# Heavy-chain substitutions in an antibody Fv against a bacterial SET-domain protein

The target is a SET domain-containing protein-lysine N-methyltransferase from a Verrucomicrobiota bacterium.

Target sequence: MKPYKIEVKPSLGRGRGVFAIQPISRDELIESCPVIRFEPRNTAVLEATPLHDYLYSWSNDYREVAIALGYGSLYNHSDEPNALYHTNRNRNAIDFIATRPIAAGEEVTISYIDSSDSSKKLWFKVV

Starting antibody, the first baseline: VH: QVQLQQSGAELVRAGSSVKMSCKASGYISINLRINWVKQRPGQGLEWIGYINIGREVPSYNEKFKGKTTLTVDRSSSTAYMQLRSLTSEDAAVYFCARRYRDSPNDPGYYFDSWGQGTTLTVSS VL: DIQMTQTTSSLSASLGDRVTISCRASQDIDKYLNWYQQKPDGTVKLLIYYASSLQSGVPSRFSGSGSGTDYSLTISNLEHEDIATYFCQQLDYVFATFGGGTKLEIK

This is the structural model for those sequences.
Amino acid sequence: MKPYKIEVKPSLGRGRGVFAIQPISRDELIESCPVIRFEPRNTAVLEATPLHDYLYSWSNDYREVAIALGYGSLYNHSDEPNALYHTNRNRNAIDFIATRPIAAGEEVTISYIDSSDSSKKLWFKVV
Amino acid sequence: QVQLQQSGAELVRAGSSVKMSCKASGYISINLRINWVKQRPGQGLEWIGYINIGREVPSYNEKFKGKTTLTVDRSSSTAYMQLRSLTSEDAAVYFCARRYRDSPNDPGYYFDSWGQGTTLTVSS
Amino acid sequence: DIQMTQTTSSLSASLGDRVTISCRASQDIDKYLNWYQQKPDGTVKLLIYYASSLQSGVPSRFSGSGSGTDYSLTISNLEHEDIATYFCQQLDYVFATFGGGTKLEIK
């Protein structure tokens, strides 16, 4: 399912990226991406393919991983992201949520770096 | 902004084994790979293999499969390389190097950060 | 089984010169070609990735070009800090192979 507020187009110096085509509000759900999950026994096979770079952790111990459908595998990293993602286990999906207002034409970015904030879990910020 | 800190120089007898370390400071990603590279004195760079720190899966250059073992301690973000049955041919500087991409849509694969190197001297 | 060849092992040039370092692959590598700089103290850093993309923080006097089997690194307006050995590397999602290196000296 393609959300009407985003599109995929060239990202300067980054290949492709996901961009807002209209304003997106803080805390708005940008996209809920169904996933294909992989069991730990698939790890060696995935490692030897380009899919390796598109994996999301599905479990905190990194044993289970997933590929996000829709545009979910195409969001680029930023050190100052304007969105986050979190695992929605009930829907078997990864949800992308704006952390600040995103202007039309602005690239939607996330952090690929797993935060080890010991004081708080960041995976659940749906309003 | 990830820095790679390697263990200190080693002097080891021929026939024995050595284990050296590469600690990645900063954030952990399930897609982070630590590569190992050999450089003999006055010579070029030779790729040994890598290990994925998050998934703990190694991959080896076939030339090094019988010589090396790559492991990781995920809790400390430290990769290890063990060299066995040392000979004078193993005397070299060994680098670790990070392969991480902040966009899977970027073209190409590359080592974006390098450790300082660990010098191995093999005595008879 | 990809072999990377840098036929020039050593190169001398003057400050302000433009130099070109060549690298040839034994087969088409589809621009999966990187350039690294190793300073005399042994430290290594990335200069160019994917044949022509400049790494962040690298001076714009460095540039890369090429496709298929033939690639080059160009350094314009040569400076003292450019004294180093330059390595090309083929790297895909699994395998890496380095060229033999080209040592650049300034006279």
């Amino acid at each position: 399912m393609k959300p009407y507020k985003i599109e995929v187009k060239p990202s300067l110096g980054r290949g492709r990226g996901v961009f807002a085509i209209q304003p997106i509000s803080r805390d708005e759900l940008i996209e809920s991406c169904p996933v294909i999950r992989f069991e730990p026994r698939n790890t060696a096979v995935l490692e030897a393919t380009p899919l390796h770079d598109y994996l999301y952790s599905w479990s905190n111990d990194y044993r289970e991983v997933a590929i996000a459908l829709g545009y979910g595998s195409l969001y680029n990293h930023s050190d100052e992201p304007n969105a986050l993602y979190h695992t929605n286990r009930n829907r078997n999906a990864i949800d992308f949520i704006a952390t600040r207002p995103i202007a039309a034409g602005e690239e939607v970015t996330i952090s690929y770096i797993d935060s080890s904030d010991s004081s708080k879990k960041l995976w659940f910020k749906v309003v | 902004q990830v820095q790679l800190q390697q263990s200190g120089a080693e002097l080891v007898r021929a026939g024995s084994s050595v284990k050296m370390s590469c600690k990645a400071s900063g954030y952990i990603s399930i897609n982070l790979r630590i590569n190992w590279v050999k450089q003999r004195p006055g010579q070029g760079l030779e790729w040994i293999g890598y290990i994925n720190i998050g998934r703990e899966v190694p991959s080896y250059n076939e030339k090094f499969k019988g010589k090396t073992t790559l492991t990781v301690d995920r809790s400390s973000s430290t990769a290890y390389m063990q060299l066995r049955s040392l000979t004078s041919e193993d005397a070299a500087v060994y680098f670790c190097a990070r392969r991480y991409r902040d966009s899977p849509n970027d073209p190409g694969y590359y080592f974006d950060s390098w450790g300082q190197g660990t010098t191995l001297t093999v005595s008879s | 089984d990809i072999q990377m060849t840098q036929t020039t092992s050593s190169l001398s040039a003057s400050l302000g010169d433009r130099v070109t370092i060549s690298c040839r692959a034994s087969q088409d590598i589809d621009k999966y070609l990187n350039w690294y700089q190793q300073k005399p103290d042994g430290t290594v850093k990335l200069l160019i990735y994917y044949a022509s993309s400049l790494q962040s923080g690298v001076p714009s006097r460095f540039s890369g070009s090429g496709s298929g089997t033939d690639y080059s690194l160009t350094i314009s307006n040569l400076e003292h800090e450019d004294i180093a050995t330059y390595f090309c590397q083929q790297l895909d999602y699994v395998f890496a192979t380095f060229g033999g290196g080209t040592k650049l000296e300034i006279k």

The structures and binding outcomes on this page are all computed, with binding estimated from predicted interface scores, and nothing here has been measured.

1. Step 1 makes two heavy-chain substitutions, R33N + P104L (residues are numbered sequentially along each chain). In the baseline, heavy-chain R33 forms a salt bridge with target E47, hydrogen-bonds to that residue's backbone and to H52, and lies against H52. Heavy-chain P104 sits in CDR-H3, in contact with target D53, Y54 and Y112, and its backbone hydrogen-bonds to Y54. Predicted binding is essentially unchanged, so the baseline stays as it was. The modelled antibody shifts on the target: N33 keeps only a hydrogen bond to H52, while L104 moves over to R14. Heavy-chain Y50 and R101 pick up hydrogen bonds to the backbones of E47 and D53, as N52, S103 and N105 each give one up. A likely reading is that these exchanges roughly cancel, though the pair cannot show what either substitution does alone.

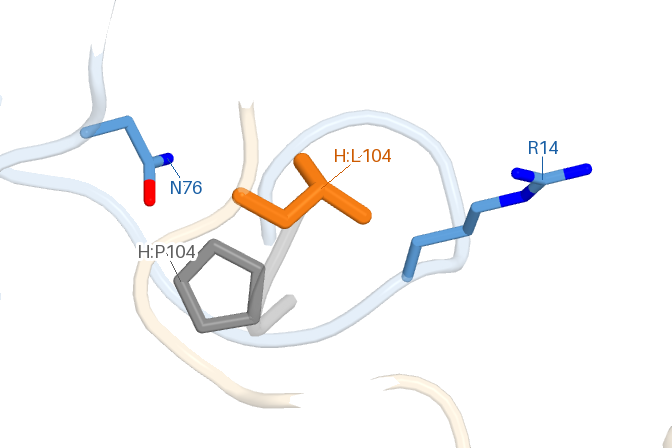
Heavy-chain P104L near target R14 and N76, with the old binder laid onto the new pose; the old side chain is gray, the new one orange and the target's residues blue. Dashes in these pictures mark polar contacts in a single prediction; the text goes by what most predictions agree on, which may be fewer bonds.

2. Step 2 tries Y50R + V57H, both in heavy-chain CDR-H2. Y50 rests against target E47, and V57 touches T43 and E47. The pair is predicted to diminish binding, and neither substitution is kept. The model does not place R50 or H57 reliably, so their contacts cannot be read and the cause stays open. What can be said is that putting an arginine near an acidic residue such as E47 does not guarantee a gain, at least in this combination.

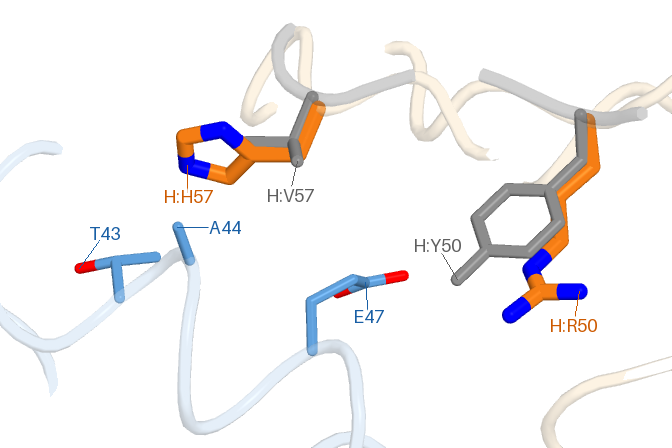
Heavy-chain Y50R and V57H near target T43, A44 and E47.

3. Step 3 combines D106Y + Y109D, both in heavy-chain CDR-H3. D106 pairs with target R14 through a salt bridge, a hydrogen bond between the two backbones and direct packing. Y109 makes only marginal contact with D53. Predicted binding is stronger, and both substitutions are carried forward in a new baseline. Y106 still lies against R14, but without the salt bridge or the backbone hydrogen bond, and D109 has no lasting contact with the target. Elsewhere, heavy-chain I28 now reaches Y62 and S116, and I30 reaches V65, while N31 leaves D53 and V57 leaves E47. The broad aromatic face of tyrosine may suit the long arginine side chain, but the two substitutions were never separated, so the gain belongs to the pair.

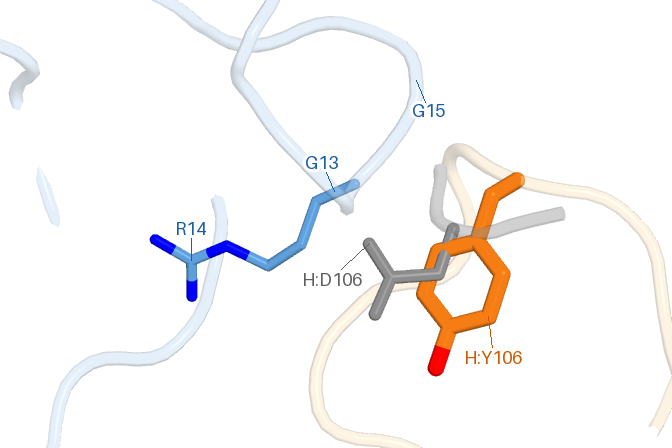
Heavy-chain D106Y near target G13, R14 and G15.

4. Step 4 applies V57F + R101Y to the heavy chain. In the current baseline V57 has no lasting contact with the target, whereas R101, in CDR-H3, forms a salt bridge with D53. Predicted binding is much weaker, and the baseline is retained. Neither F57 nor Y101 is placed reliably. Tyrosine carries no positive charge with which to pair with D53, which may account for much of the drop, although V57F came along with it and its share is unknown.

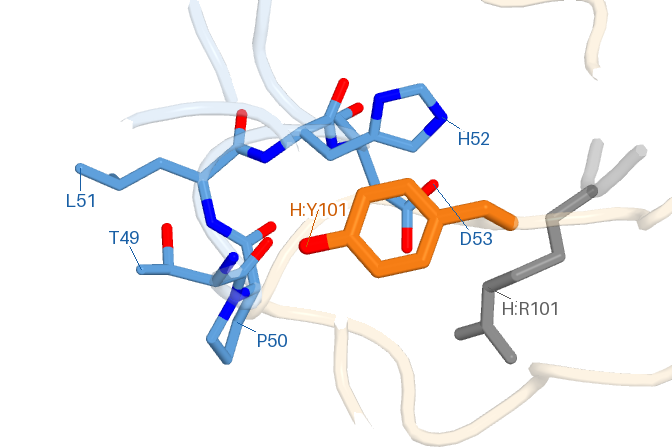
Heavy-chain R101Y, laid onto the earlier design's pose, near target T49, P50, L51, H52 and D53.

5. Step 5 is a single substitution, R99Y. Heavy-chain R99 is also in CDR-H3 and also forms a salt bridge with target D53. This one change is predicted to diminish binding severely, and it is dropped. The position of Y99 is uncertain in the model, so no replacement contacts can be named. The probable reason is again charge: tyrosine can touch an aspartate or hydrogen-bond to it, but cannot form a salt bridge with it.

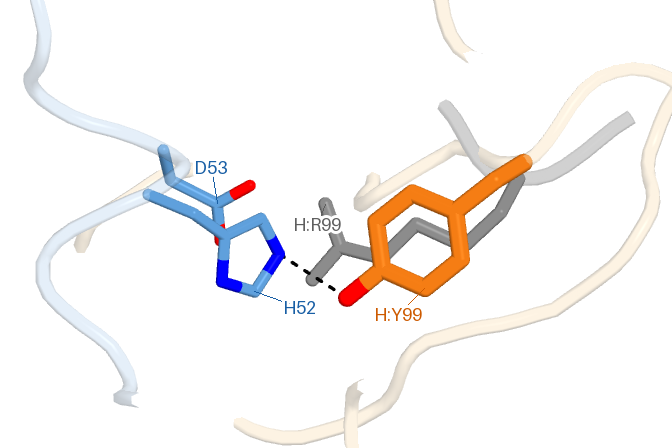
Heavy-chain R99Y near target H52 and D53.

6. Step 6 returns to CDR-H3 with P104N. Heavy-chain P104 touches target D53, Y54 and Y112, and its backbone hydrogen-bonds to Y54. Predicted binding is weaker with asparagine, so proline remains in the baseline. Yet N104 keeps every one of those contacts and adds side-chain hydrogen bonds to Y112 and to the backbone of D53, while neighboring N105 gains contact with G15. The contacts therefore do not explain the result. It is a useful caution that a longer list of hydrogen bonds need not mean stronger predicted binding.

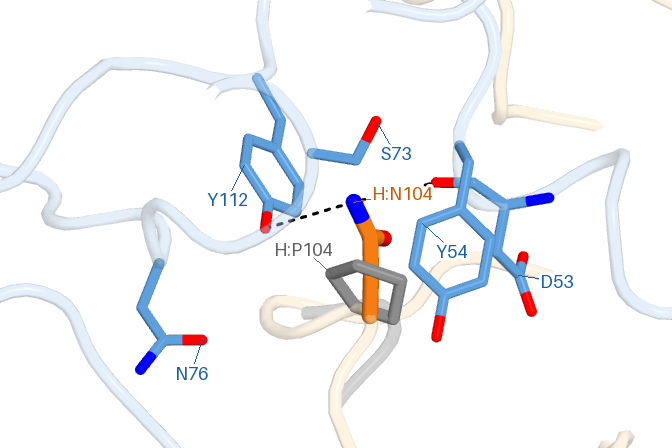
Heavy-chain P104N near target D53, Y54, S73, N76 and Y112.

7. Step 7 swaps one greasy side chain for another, I30L, in heavy-chain CDR-H1. I30 packs against target L55, S57 and V65. Predicted binding holds level, and the baseline keeps isoleucine. L30 stays on S57 but trades L55 and V65 for Y56 and Y62, and heavy-chain I28 lets go of S116. Since both residues are nonpolar and similar in size, it is plausible that this patch accepts either.

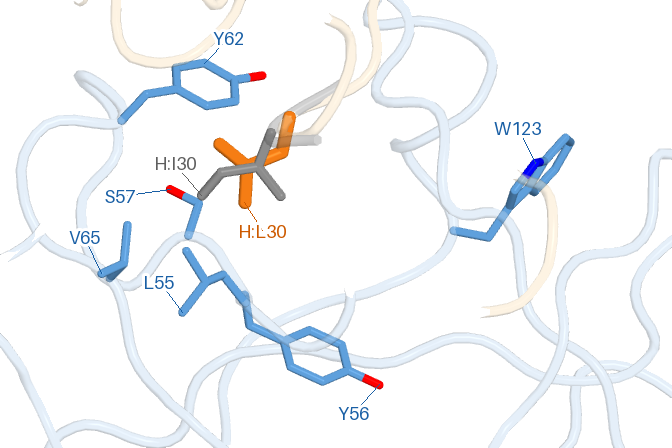
Heavy-chain I30L near target L55, Y56, S57, Y62, V65 and W123.

8. Step 8 changes the adjacent CDR-H1 residue, N31K. In the baseline, heavy-chain N31 lies against target H52 and hydrogen-bonds to it through its own backbone, so its side chain forms no hydrogen bond to the target. The substitution is predicted to boost binding by a wide margin, and K31 joins Y106 and D109 in the baseline. The lysine side chain hydrogen-bonds to the backbones of D53 and L55 and packs against Y112. Some contacts shift around it: I30 takes up Y56 and leaves V65, R55 leaves Y62, and P104 leaves Y112. Lysine's extra length and positive charge probably help it here, giving it reach to backbone groups in a region that includes the acidic D53.

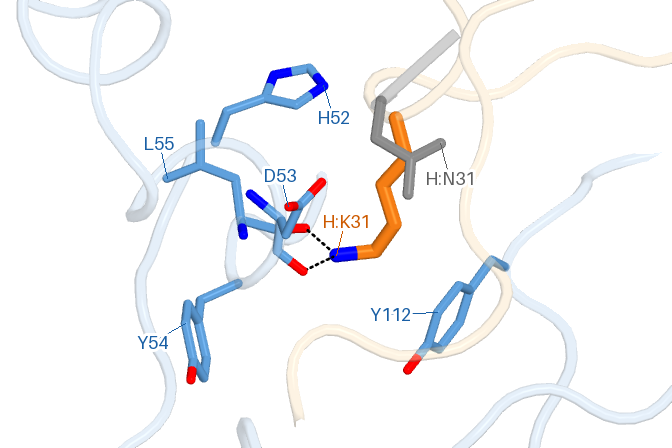
Heavy-chain N31K near target H52, D53, Y54, L55 and Y112.

9. Step 9 pairs N52K in heavy-chain CDR-H2 with N105Y in CDR-H3. N52 hydrogen-bonds to target E47. N105 is a busier residue: it hydrogen-bonds to the side chains of R16 and N76 and to the backbones of R16 and L74, and it packs against R16. With both replaced, predicted binding is far weaker, and the baseline keeps its asparagines. The model gives no dependable position for K52 or Y105. Tyrosine lacks the small amide group that serves N105 so well, which may be part of the cause, but the two effects cannot be told apart.

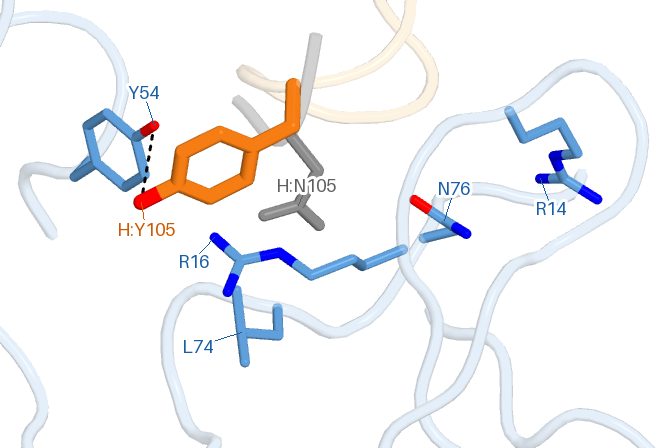
Heavy-chain N105Y near target R14, R16, Y54, L74 and N76.

10. Step 10 strips a side chain from CDR-H3 with Y100G. Heavy-chain Y100 packs against target I113. Predicted binding falls sharply, and tyrosine stays. G100 has no lasting contact with the target. Heavy-chain G26 also loses its hydrogen bonds to S116, and I28 its contact with Y62, even as R33 gains a salt bridge with E47 and N52 packs against that same residue. The simplest inference is that glycine, having no side chain, cannot replace the nonpolar contact between tyrosine's ring and I113.

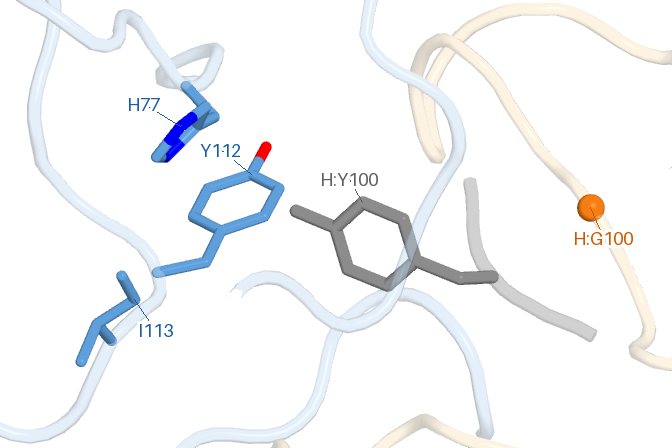
Heavy-chain Y100G near target H77, Y112 and I113.

11. Step 11 tests D102A, also in CDR-H3. Heavy-chain D102 packs against target H77 and shares a backbone-to-backbone hydrogen bond with it. Predicted binding is weaker, and aspartate is kept. A102 preserves both contacts with H77, while R55 regains Y62 and P104 regains Y112. Nothing in the contacts explains the decline. The removed acidic group is one possible factor, though it had no recorded bond to the target.

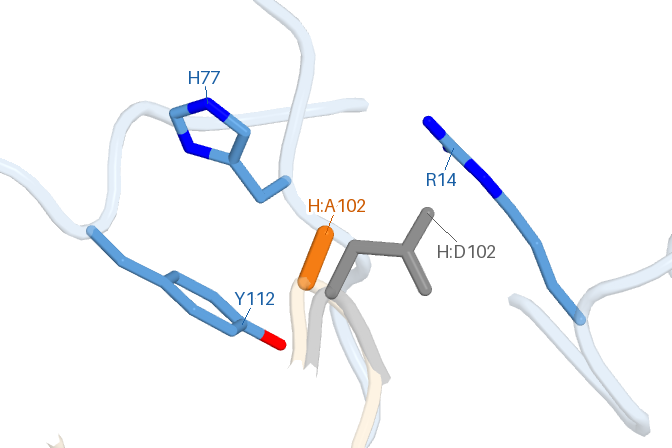
Heavy-chain D102A near target R14, H77 and Y112.

12. Step 12 takes the same residue down to glycine, D102G. The starting point is unchanged: heavy-chain D102 packs against target H77 and bonds to it backbone to backbone. This version, too, is predicted to diminish binding, and the baseline does not move. G102 keeps the backbone hydrogen bond to H77 and adds one from its own backbone to R14, but no longer packs against H77. P104 reaches Y112, and G26 loses one of its hydrogen bonds to S116. As alanine kept the H77 packing and still fared worse, that loss cannot be the whole story; both replacements do lack the acidic group.

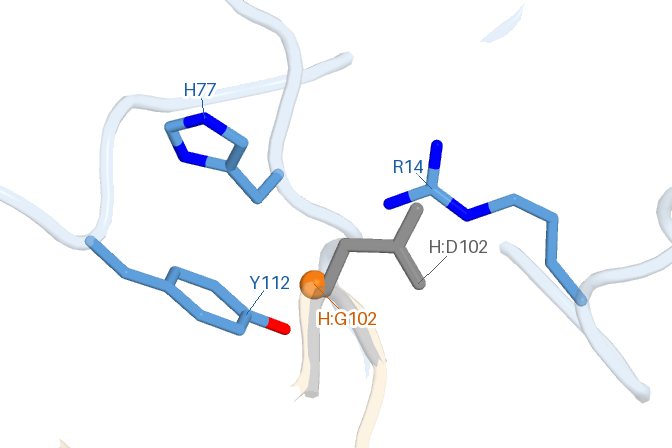
Heavy-chain D102G near target R14, H77 and Y112.

13. Step 13 makes a small addition in heavy-chain CDR-H2, G54S. G54 comes only marginally close to target D61 and Y62. Predicted binding is about the same, and glycine remains. S54 now packs against Y62, but G26 loses its hydrogen bonds to S116, and I28 its contact with that residue. The likely reading is that a small side chain fits at this edge without adding much.

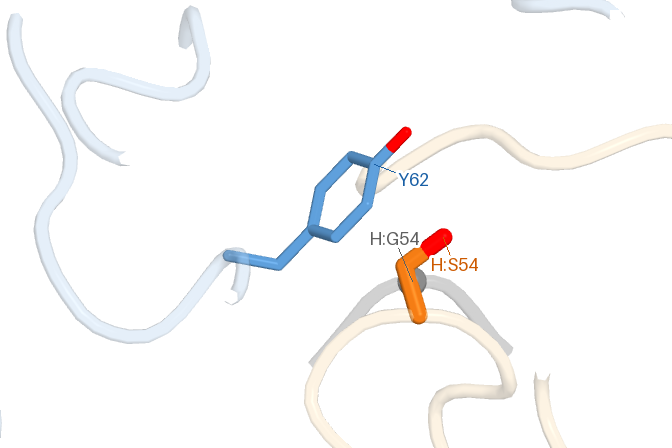
Heavy-chain G54S near target Y62.

14. Step 14 revisits CDR-H1 with I30Y. In the current baseline, heavy-chain I30 packs against target L55, Y56, S57 and Y62. Predicted binding is weaker with tyrosine, so isoleucine stays. Y30 holds all four contacts and adds hydrogen bonds to the backbones of L55 and Y56. The G26 and I28 contacts with S116 disappear, but the same losses accompanied G54S at no predicted cost, so they do not settle the matter. Tyrosine's greater bulk or polarity may be what suits this patch less than isoleucine or leucine.

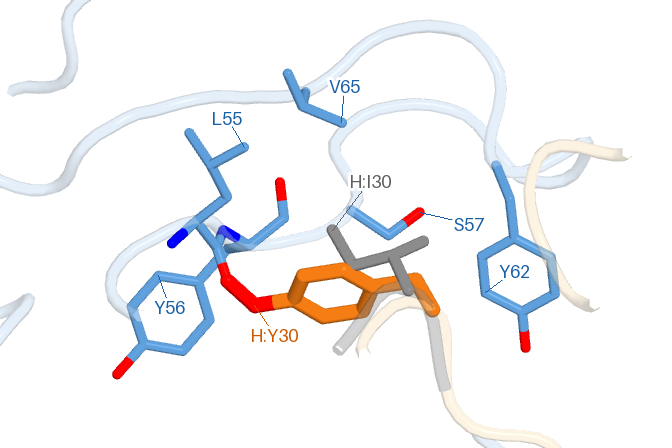
Heavy-chain I30Y near target L55, Y56, S57, Y62 and V65.

The best design overall is the baseline set at step 8: the starting antibody with heavy-chain N31K + D106Y + Y109D. Its predicted binding is far stronger than that of the start.

Final design: VH: QVQLQQSGAELVRAGSSVKMSCKASGYISIKLRINWVKQRPGQGLEWIGYINIGREVPSYNEKFKGKTTLTVDRSSSTAYMQLRSLTSEDAAVYFCARRYRDSPNYPGDYFDSWGQGTTLTVSS VL: DIQMTQTTSSLSASLGDRVTISCRASQDIDKYLNWYQQKPDGTVKLLIYYASSLQSGVPSRFSGSGSGTDYSLTISNLEHEDIATYFCQQLDYVFATFGGGTKLEIK

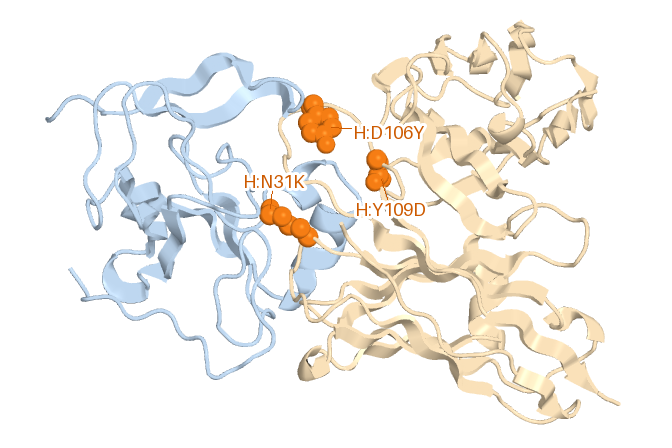
The whole final complex, with the target in pale blue, the binder in pale orange and the side chains that differ from the start as orange spheres.

What this target wants from a binder, as far as the predictions go, is first of all positive charge facing D53. Heavy-chain R99 is the clearest case, since replacing it alone is very costly. R101 probably matters in the same way, although it was tested only together with V57F. Lysine at heavy-chain position 31 is the clearest single gain, reaching the backbones of D53 and L55.

Around that charged center, the predictions favor an aromatic side chain at heavy-chain position 100, against I113, and a medium-sized nonpolar one at position 30, where isoleucine and leucine do equally well and tyrosine does worse. They favor aspartate at 102 over alanine or glycine, for reasons the contacts leave unclear. At 104, proline is preferred to asparagine; leucine was tolerated, but only alongside R33N and a shifted pose. Position 54 accepts glycine or serine.

Other lessons rest on pairs and deserve more caution. Tyrosine at 106 with aspartate at 109 is favored over the original residues. Asparagines at 52 and 105 are best left alone together, as are Y50 and V57. The light chain, which touches A48, T49 and P50 through Y93 and V94, was never varied, so its preferences remain unknown.

The things to avoid are removing the arginines that face D53, trimming Y100, and judging a substitution by its count of hydrogen bonds: P104N and I30Y both gained some and were still predicted to bind less well.